# Substitutions in a minibinder against a nuclear transport factor 2 family protein

The target is a nuclear transport factor 2 family protein from a Gammaproteobacteria bacterium.

Target sequence: MSSAIENWHLCIEKKIVDASFMDQDIEFYSPFVYKPIQGIENVMNYLNAANQVINNKHFKYTDEIVGEGSAFLIFETKLEEIYINGVDYIIWNEEQKLTELRVLIRPFKALTLVAETMSKHL

Starting binder sequence: HKKKKKLEKKLRAKKFKGLKKAFDKYYDLAEEFDEELDDDDDDEEKLPPLKKKQKKLDNALDEIFDQAQDVLDLYNQ

This is the structural model for those sequences.
Amino acid sequence: MSSAIENWHLCIEKKIVDASFMDQDIEFYSPFVYKPIQGIENVMNYLNAANQVINNKHFKYTDEIVGEGSAFLIFETKLEEIYINGVDYIIWNEEQKLTELRVLIRPFKALTLVAETMSKHL
Amino acid sequence: HKKKKKLEKKLRAKKFKGLKKAFDKYYDLAEEFDEELDDDDDDEEKLPPLKKKQKKLDNALDEIFDQAQDVLDLYNQ
């Protein structure tokens, strides 16, 4: 198991966002808008907001599909009675630093609720 | 045993690549729809055109989860 995956799980469990695990040119594709968020500071801001909304007491990873230098992490959570199902697609370099993160959320009603709630924490 | 394990590893890599391609297809579709919105007049914000594009994206997203389940079923055999 790569240290990037271990570090990611630790960050999720502890609700921390650590720049030392990120590449300087990290890109984050949110589930809400097409255009990626670029750079450590911008990505950290988004992930801190996600810790307040998505990564709540109901959050859990249900499945993990690991490749070479990337992984798909399937999650479930709940917000305001709405079931949320999603995937975190994480990519890392040879230094075990994250270079890309993509998050997709379903169903559409859950995506809408998360978007509205996240806007209050950005 | 050794020959079977090598074949299983190759199949897992192929299935993972397939899942990654489904992911890329979703983002290709999302990019295409974003370009269409840039061509639209900014005078109107209409939900019906976005609703049609969202349905196509939802279908592509469902395909990603279906592909992920296929990979997981293989891993759990």
């Amino acid at each position: 198991m790569s240290s990037a995956i271990e570090n990611w799980h630790l960050c999720i469990e502890k609700k921390i966002v650590d720049a030392s695990f990120m590449d300087q040119d990290i890109e984050f594709y949110s589930p809400f808008v097409y255009k990626p968020i670029q750079g450590i500071e911008n990505v950290m801001n988004y992930l801190n907001a996600a810790n307040q909304v998505i990564n709540n007491k109901h959050f859990k990873y249900t499945d993990e599909i690991v490749g070479e230098g990337s992984a798909f992490l399937i999650f479930e959570t709940k917000l305001e009675e709405i079931y949320i199902n999603g995937v975190d697609y994480i990519i890392w370099n040879e230094e075990q630093k994250l270079t890309e993160l993509r998050v997709l959320i379903r169903p559409f009603k859950a995506l809408t609720l998360v978007a509205e709630t996240m806007s209050k924490h950005l | 045993h050794k020959k079977k394990k090598k074949l299983e590893k190759k199949l897992r890599a192929k299935k993972f690549k397939g899942l990654k391609k489904a992911f890329d297809k979703y983002y290709d579709l999302a990019e295409e729809f974003d370009e269409e919105l840039d061509d639209d007049d900014d005078d109107e914000e209409k939900l019906p055109p976005l609703k049609k594009k969202q349905k196509k994206l939802d279908n592509a997203l469902d395909e990603i989860f279906d592909q992920a389940q296929d990979v997981l079923d293989l891993y759990n055999q």

All structures and effects described here are computed rather than measured, each outcome resting on how a predicted interface scores.

## Trial 1: F23M

F23M, in binder helix 1, leaves predicted affinity about level with the starting design, which remains the reference. F23 lies against target strand residues F72, V87, Y89, R102 and L104, and methionine reaches all but V87. Elsewhere, binder I64 gains contact with target L104, while binder L19 loses target I65. A long, flexible hydrophobic side chain can apparently stand in for the ring.

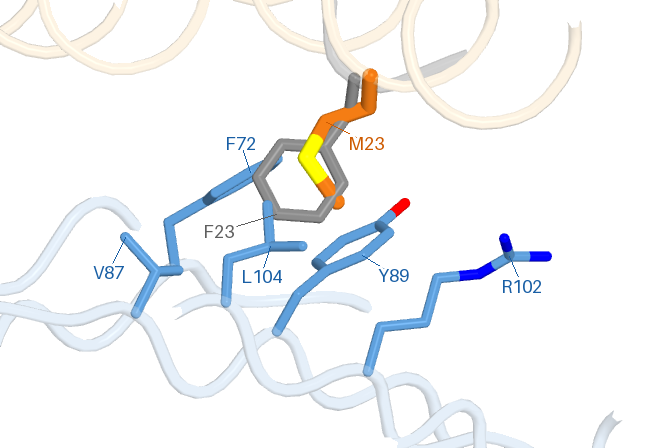
F23M beside target F72, V87, Y89, R102 and L104, with the old side chain in gray, the new one in orange and target residues in blue. Throughout, dashed lines are the polar contacts of just the one model drawn; the discussion ignores those that don't recur across predictions.

## Trial 2: F16L

F16L, also in helix 1, is predicted to destabilize the complex. In the reference, F16 rests on target I65, V66, G67 and F72, where a strand runs into a loop. The variant cannot be placed reliably, so its contacts are unknown. Leucine is hydrophobic too, but may cover this patch less well than a flat ring.

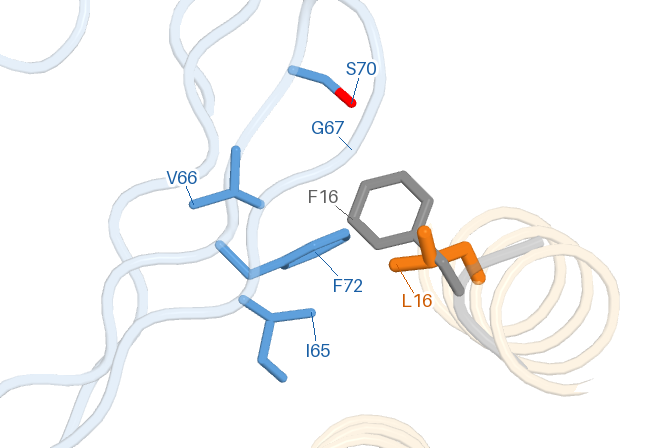
F16L with target I65, V66, G67, S70 and F72.

## Trial 3: F23A

Computed binding goes down with F23A, and the binder's position becomes uncertain. A methyl group probably cannot span the surface from target F72 to L104 that phenylalanine covers. Together with the tolerated methionine, this suggests that position 23 needs hydrophobic bulk, aromatic or otherwise.

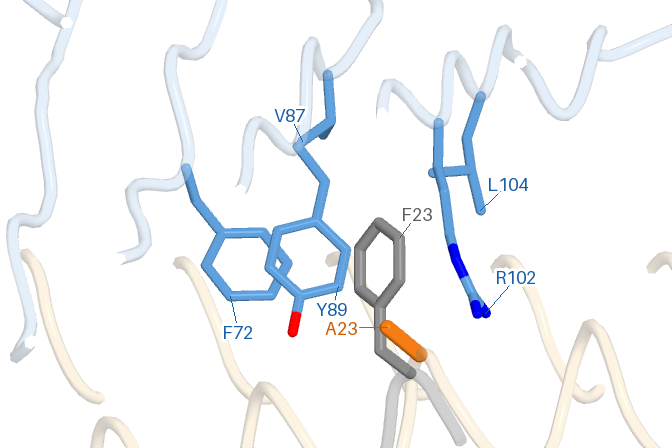
F23A with target F72, V87, Y89, R102 and L104.

## Trial 4: D34M

The modelled interaction gets weaker with D34M. Binder D34, in helix 1, sits against the target's loop residue Y34, and no dependable arrangement emerges for the methionine variant. A greasier side chain might seem a natural partner for tyrosine, but the aspartate's charge or compact shape may matter more.

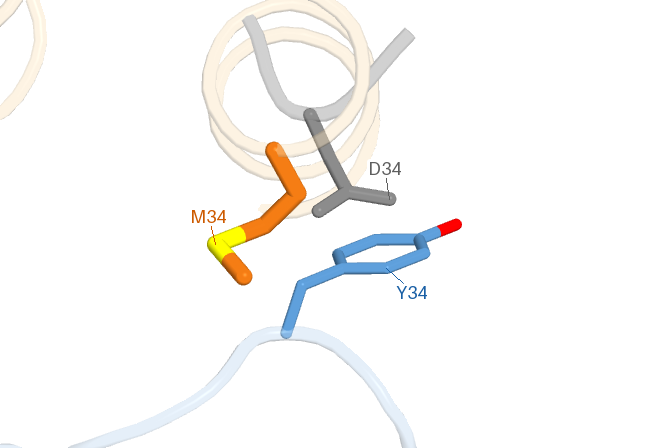
D34M near target Y34, with the variant laid onto the earlier design's pose.

## Trial 5: F16N

F16N is inferior to the reference by the score. The prediction does not settle on a binding mode, so nothing shows what replaces the phenylalanine's contacts with target I65, V66, G67 and F72. A small polar amide is plausibly a poor match for these largely nonpolar neighbors.

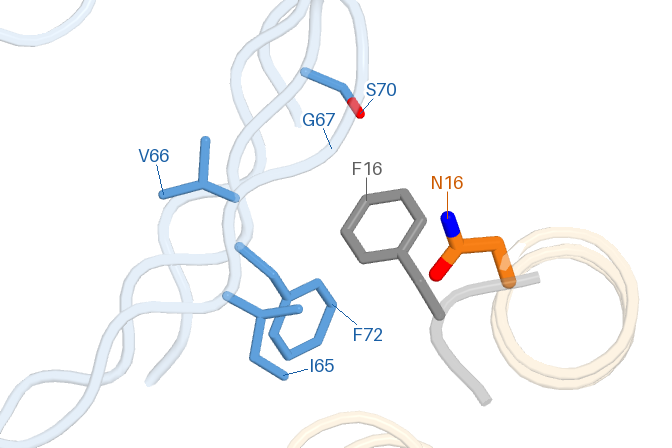
F16N with target I65, V66, G67, S70 and F72.

## Trial 6: E31R

E31R makes no appreciable difference to computed binding and is not adopted. Binder E31, in helix 1, both touches target Y34 and forms a hydrogen bond with it; arginine keeps the contact without the bond. Since even a charge reversal is tolerated, neither the bond nor the negative charge appears essential.

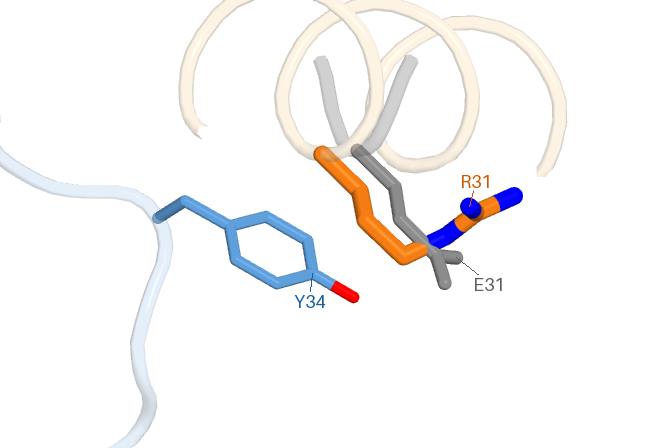
E31R with target Y34.

## Trial 7: K20R

Predicted affinity falls with K20R. Binder K20, in helix 1, only grazes target F72 and Y89, and the variant's placement is too uncertain to interpret. The positive charge is conserved, so the broader guanidinium group may be harder to accommodate, but such marginal contacts do not explain the loss.

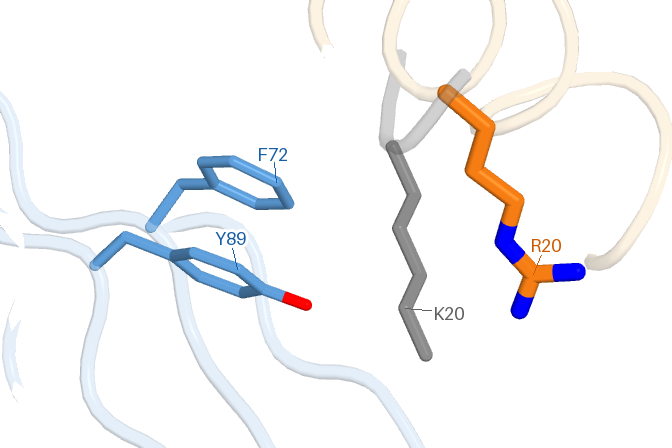
K20R near target F72 and Y89, with the variant laid onto the earlier design's pose.

## Trial 8: F16W

With F16W, computed binding goes down and no reliable docking geometry is found. Tryptophan preserves aromatic character, yet its fused rings may be too wide for the spot that F16 occupies against target I65, V66, G67 and F72. Alongside the leucine and asparagine results, this suggests a site selective for shape.

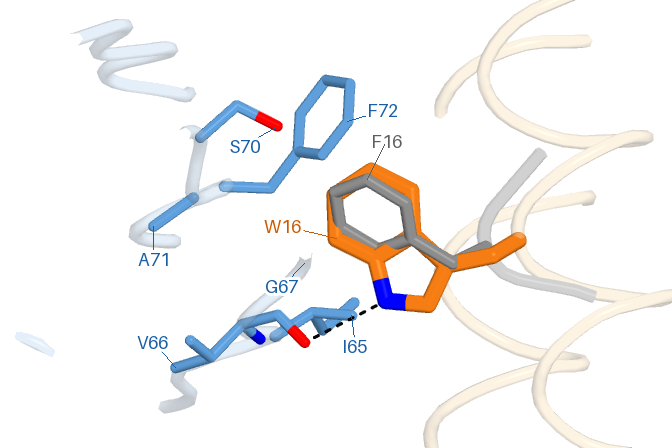
F16W with target I65, V66, G67, S70, A71 and F72.

## Trial 9: F16Y

F16Y is predicted to stabilize the complex greatly, and the variant becomes the reference. Tyrosine retains the contacts with target I65, V66, G67 and F72, and adds hydrogen bonds to the target's S70 side chain and the backbone of S70 and A71. The likely explanation is that the same six-membered ring preserves the fit, while the hydroxyl anchors it to polar groups at the edge of the patch. None of leucine, asparagine or tryptophan offers that combination.

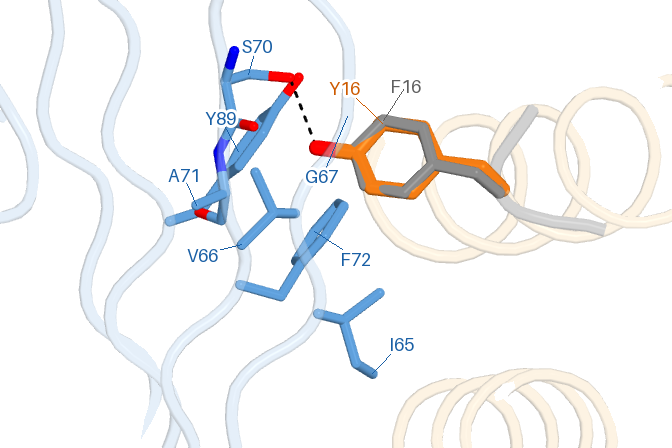
F16Y with target I65, V66, G67, S70, A71, F72 and Y89.

## Trial 10: L19E

Relative to the new reference, predicted affinity falls sharply with L19E. Binder L19, one turn along helix 1 from Y16, leans on target F72; with glutamate, the binder has no well-defined position. Losing a nonpolar contact and pressing a carboxylate against an aromatic face could both be costly.

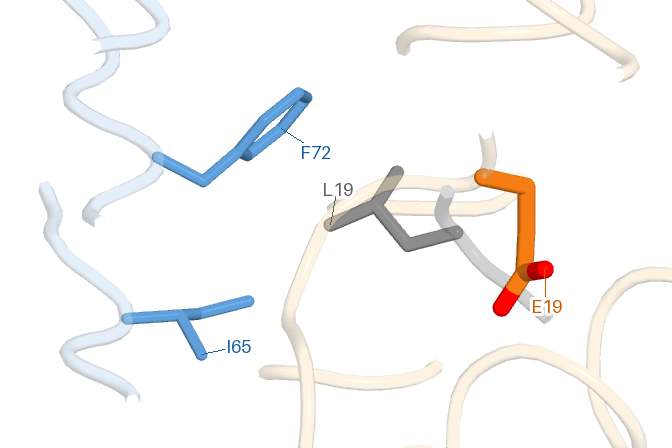
L19E with target I65 and F72.

## Trial 11: Y75Q

Y75Q, near the end of binder helix 2, is superior by the score and joins F16Y in the reference. Y75 contacts target I65 and forms a hydrogen bond to the backbone of V66. Glutamine gives up both and bonds to the backbone of target E64 instead, while binder Y16 loses its bond to target A71. A flexible amide may suit the exposed backbone of this strand better than a bulky ring, although the contacts alone do not establish why the exchange pays.

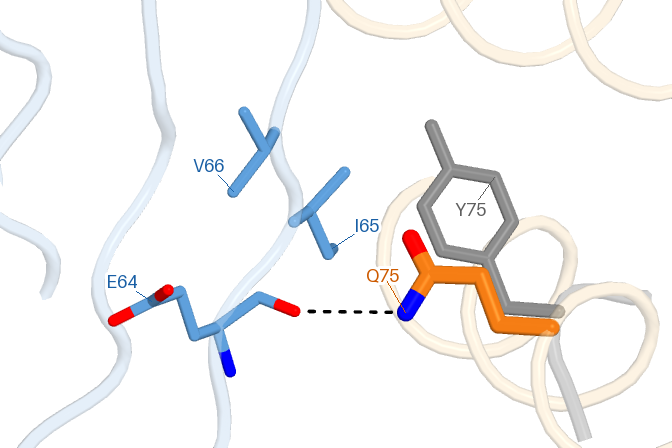
Y75Q with target E64, I65 and V66.

## Trial 12: L61S

L61S, in helix 2, makes the modelled interaction weaker than in the F16Y+Y75Q reference. Serine still touches the leucine's partners, target L104 and R106. New hydrogen bonds also appear, from binder Y27 to the backbone of target Y29 and V103, and from binder D58 to the backbone of target F108. These presumably fail to compensate for the smaller nonpolar surface that serine buries.

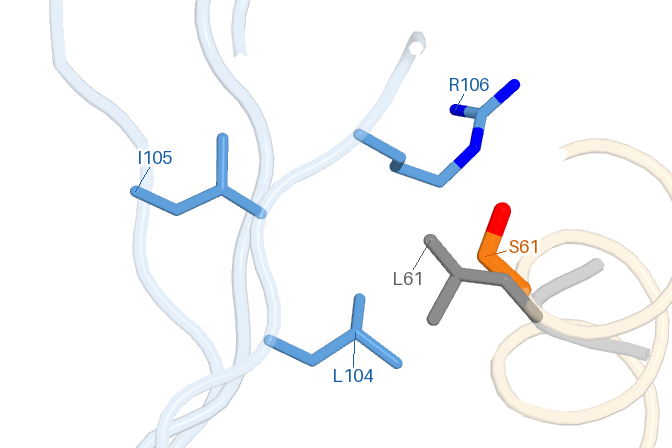
L61S with target L104, I105 and R106.

## Trial 13: E35R

Predicted affinity is essentially unchanged by E35R, and the reference is retained. Neither glutamate nor arginine at this helix 1 position makes a persistent contact with the target, which probably explains the indifference to charge.

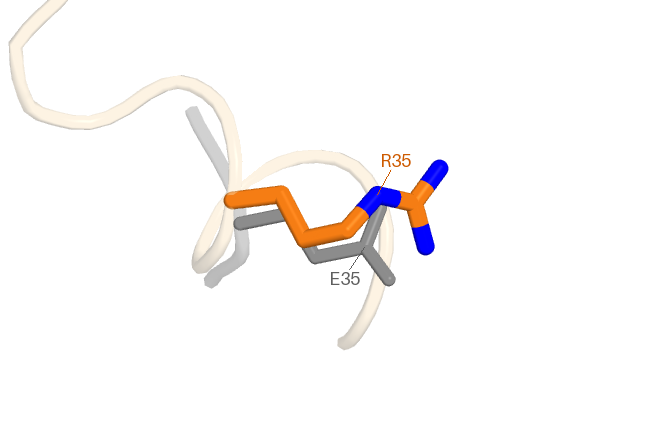
E35R, with no target residue close enough to be drawn.

## Trial 14: Y27E

Y27E is predicted to destabilize the complex severely. Binder Y27, in helix 1, nestles against target Y29, R102 and L104, whereas glutamate makes only a salt bridge with R102. The charge pairing is realized, but it appears to be a poor trade for a ring that can cover aromatic and aliphatic neighbors as well as the arginine.

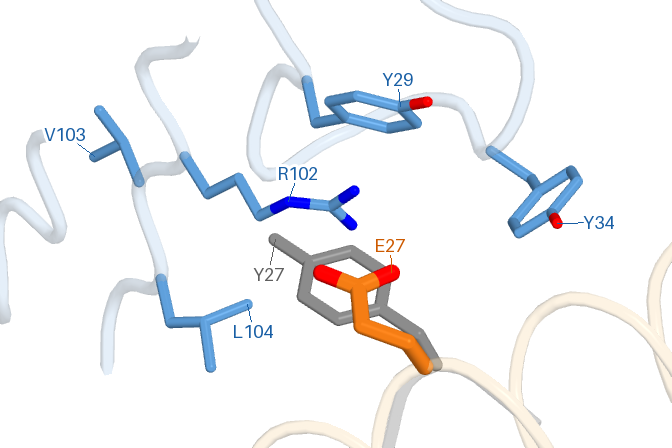
Y27E with target Y29, Y34, R102, V103 and L104.

## Trial 15: Y27G

Computed binding goes down steeply with Y27G. Glycine has no lasting contact with target Y29, R102 or L104, and a restored hydrogen bond from binder Y16 to the backbone of target A71 does not offset this. Glycine may also loosen the helix, but the large loss with glutamate too points to the missing ring as the shared cause.

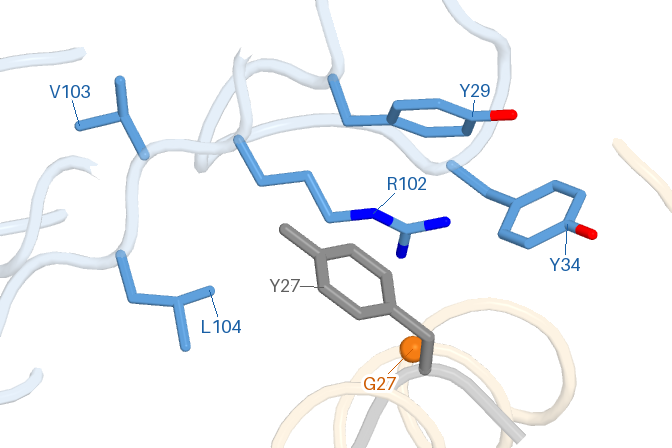
Y27G with target Y29, Y34, R102, V103 and L104.

## Trial 16: A30R

The A30R variant is inferior by the score. Binder A30, in helix 1, just brushes target Y34. Arginine lies against target V33 and Y34 and forms hydrogen bonds to the backbone of F32 and V33. Further up the helix, however, binder Y16 loses its contact with target V66 and its bond to the S70 backbone. Accommodating the long side chain may shift the helix, gaining local contacts at the expense of a more valuable anchor.

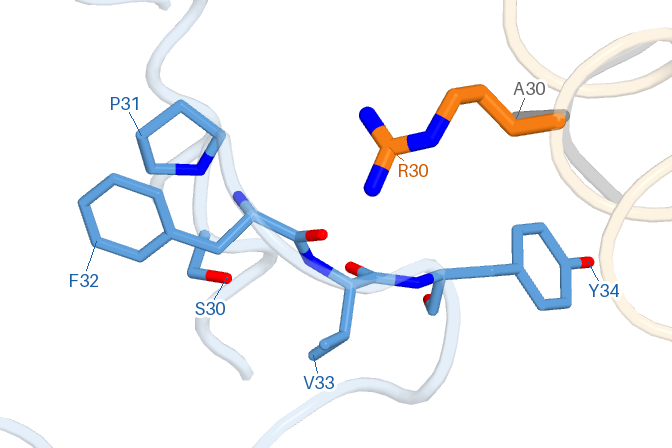
A30R with target S30, P31, F32, V33 and Y34.

## Trial 17: D34N

With D34N, predicted affinity falls. Asparagine sits against target Y34 as aspartate does, and binder Y16 regains its bond to the target A71 backbone, so the contacts do not account for the decline. Both this near-identical shape and methionine remove a negative charge, suggesting that the charge matters. Attraction to nearby target K35 is conceivable, but no salt bridge is seen.

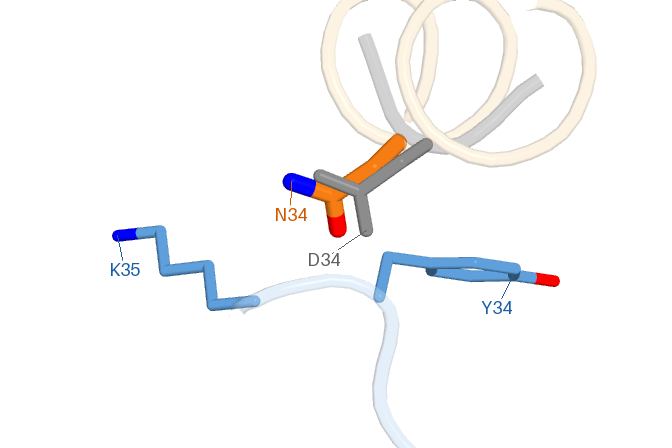
D34N with target Y34 and K35.

## Trial 18: Y26M

The modelled interaction gets much weaker with Y26M, in helix 1. Both side chains contact target L104, and the variant even adds a salt bridge from binder D24 to target R102 and a hydrogen bond from binder Y16 to the target A71 backbone. These changes leave the loss unexplained. The rigid ring may cover L104 more fully or help hold the binder's helices together.

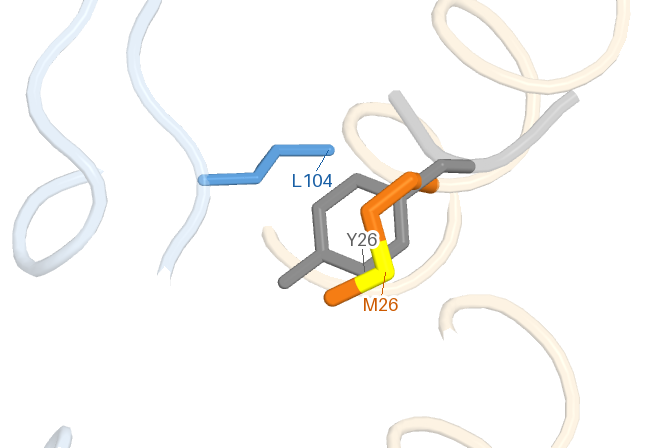
Y26M with target L104.

## Trial 19: L19M

L19M is far inferior to the reference by the score. Binder L19 fits against target I65 and F72 in the reference, while the methionine variant yields no trustworthy model of the complex. Since a hydrophobic replacement fares badly just as a charged one does, leucine's branched shape probably matters in addition to its nonpolar character.

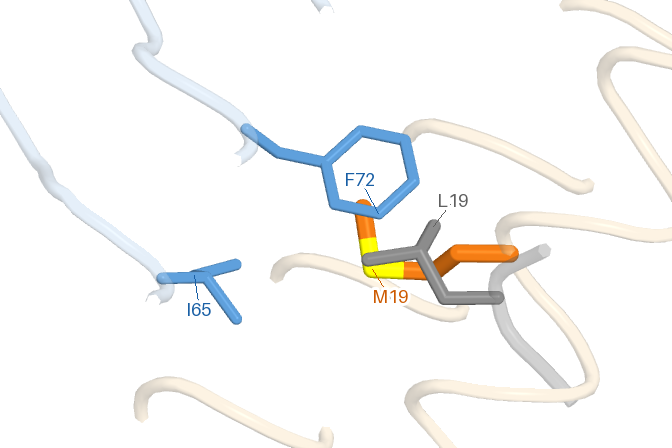
L19M with target I65 and F72.

## Final design and preferences of the target

The best design overall is F16Y+Y75Q. It is far superior to the starting design by the score, and its interface is predicted with confidence.

Final binder sequence: HKKKKKLEKKLRAKKYKGLKKAFDKYYDLAEEFDEELDDDDDDEEKLPPLKKKQKKLDNALDEIFDQAQDVLDLQNQ

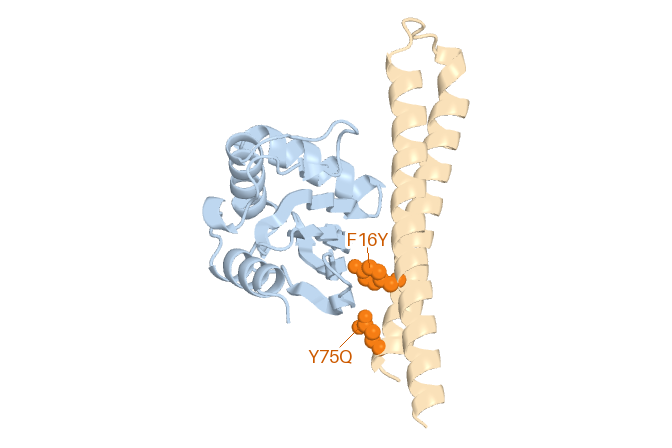
The whole final complex, with the target in pale blue, the binder in pale orange and the side chains that differ from the start as orange spheres.

The predictions favor a binder that lays hydrophobic and aromatic side chains across the target's strands and secures them with hydrogen bonds at the margin. Binder position 16 favors tyrosine, whose ring covers target I65, V66, G67 and F72 and whose hydroxyl, in the final model, bonds to S70 and the backbone of G67 and S70. Position 19 favors leucine against target I65 and F72, and position 23 needs a large hydrophobic residue, with phenylalanine and methionine about equal. Tyrosines are preferred at 26 and 27, both on target L104, with Y27 also reaching Y29 and R102.

On helix 2, the predictions favor leucine over serine at 61 and glutamine over tyrosine at 75, where the amide meets the target E64 backbone. Binder Q54, D62, F65, V71 and L72 also contact the target, D62 through a salt bridge with R106, but their importance is untested.

At the binder's periphery, lysine at 20, alanine at 30 and aspartate at 34 are best retained, while 31 and 35 tolerate arginine without benefit. The predictions argue against small or charged replacements in the hydrophobic patch, and against assuming that a conservative substitution is harmless. They also caution against pursuing extra hydrogen bonds or salt bridges at the cost of well-fitted packing.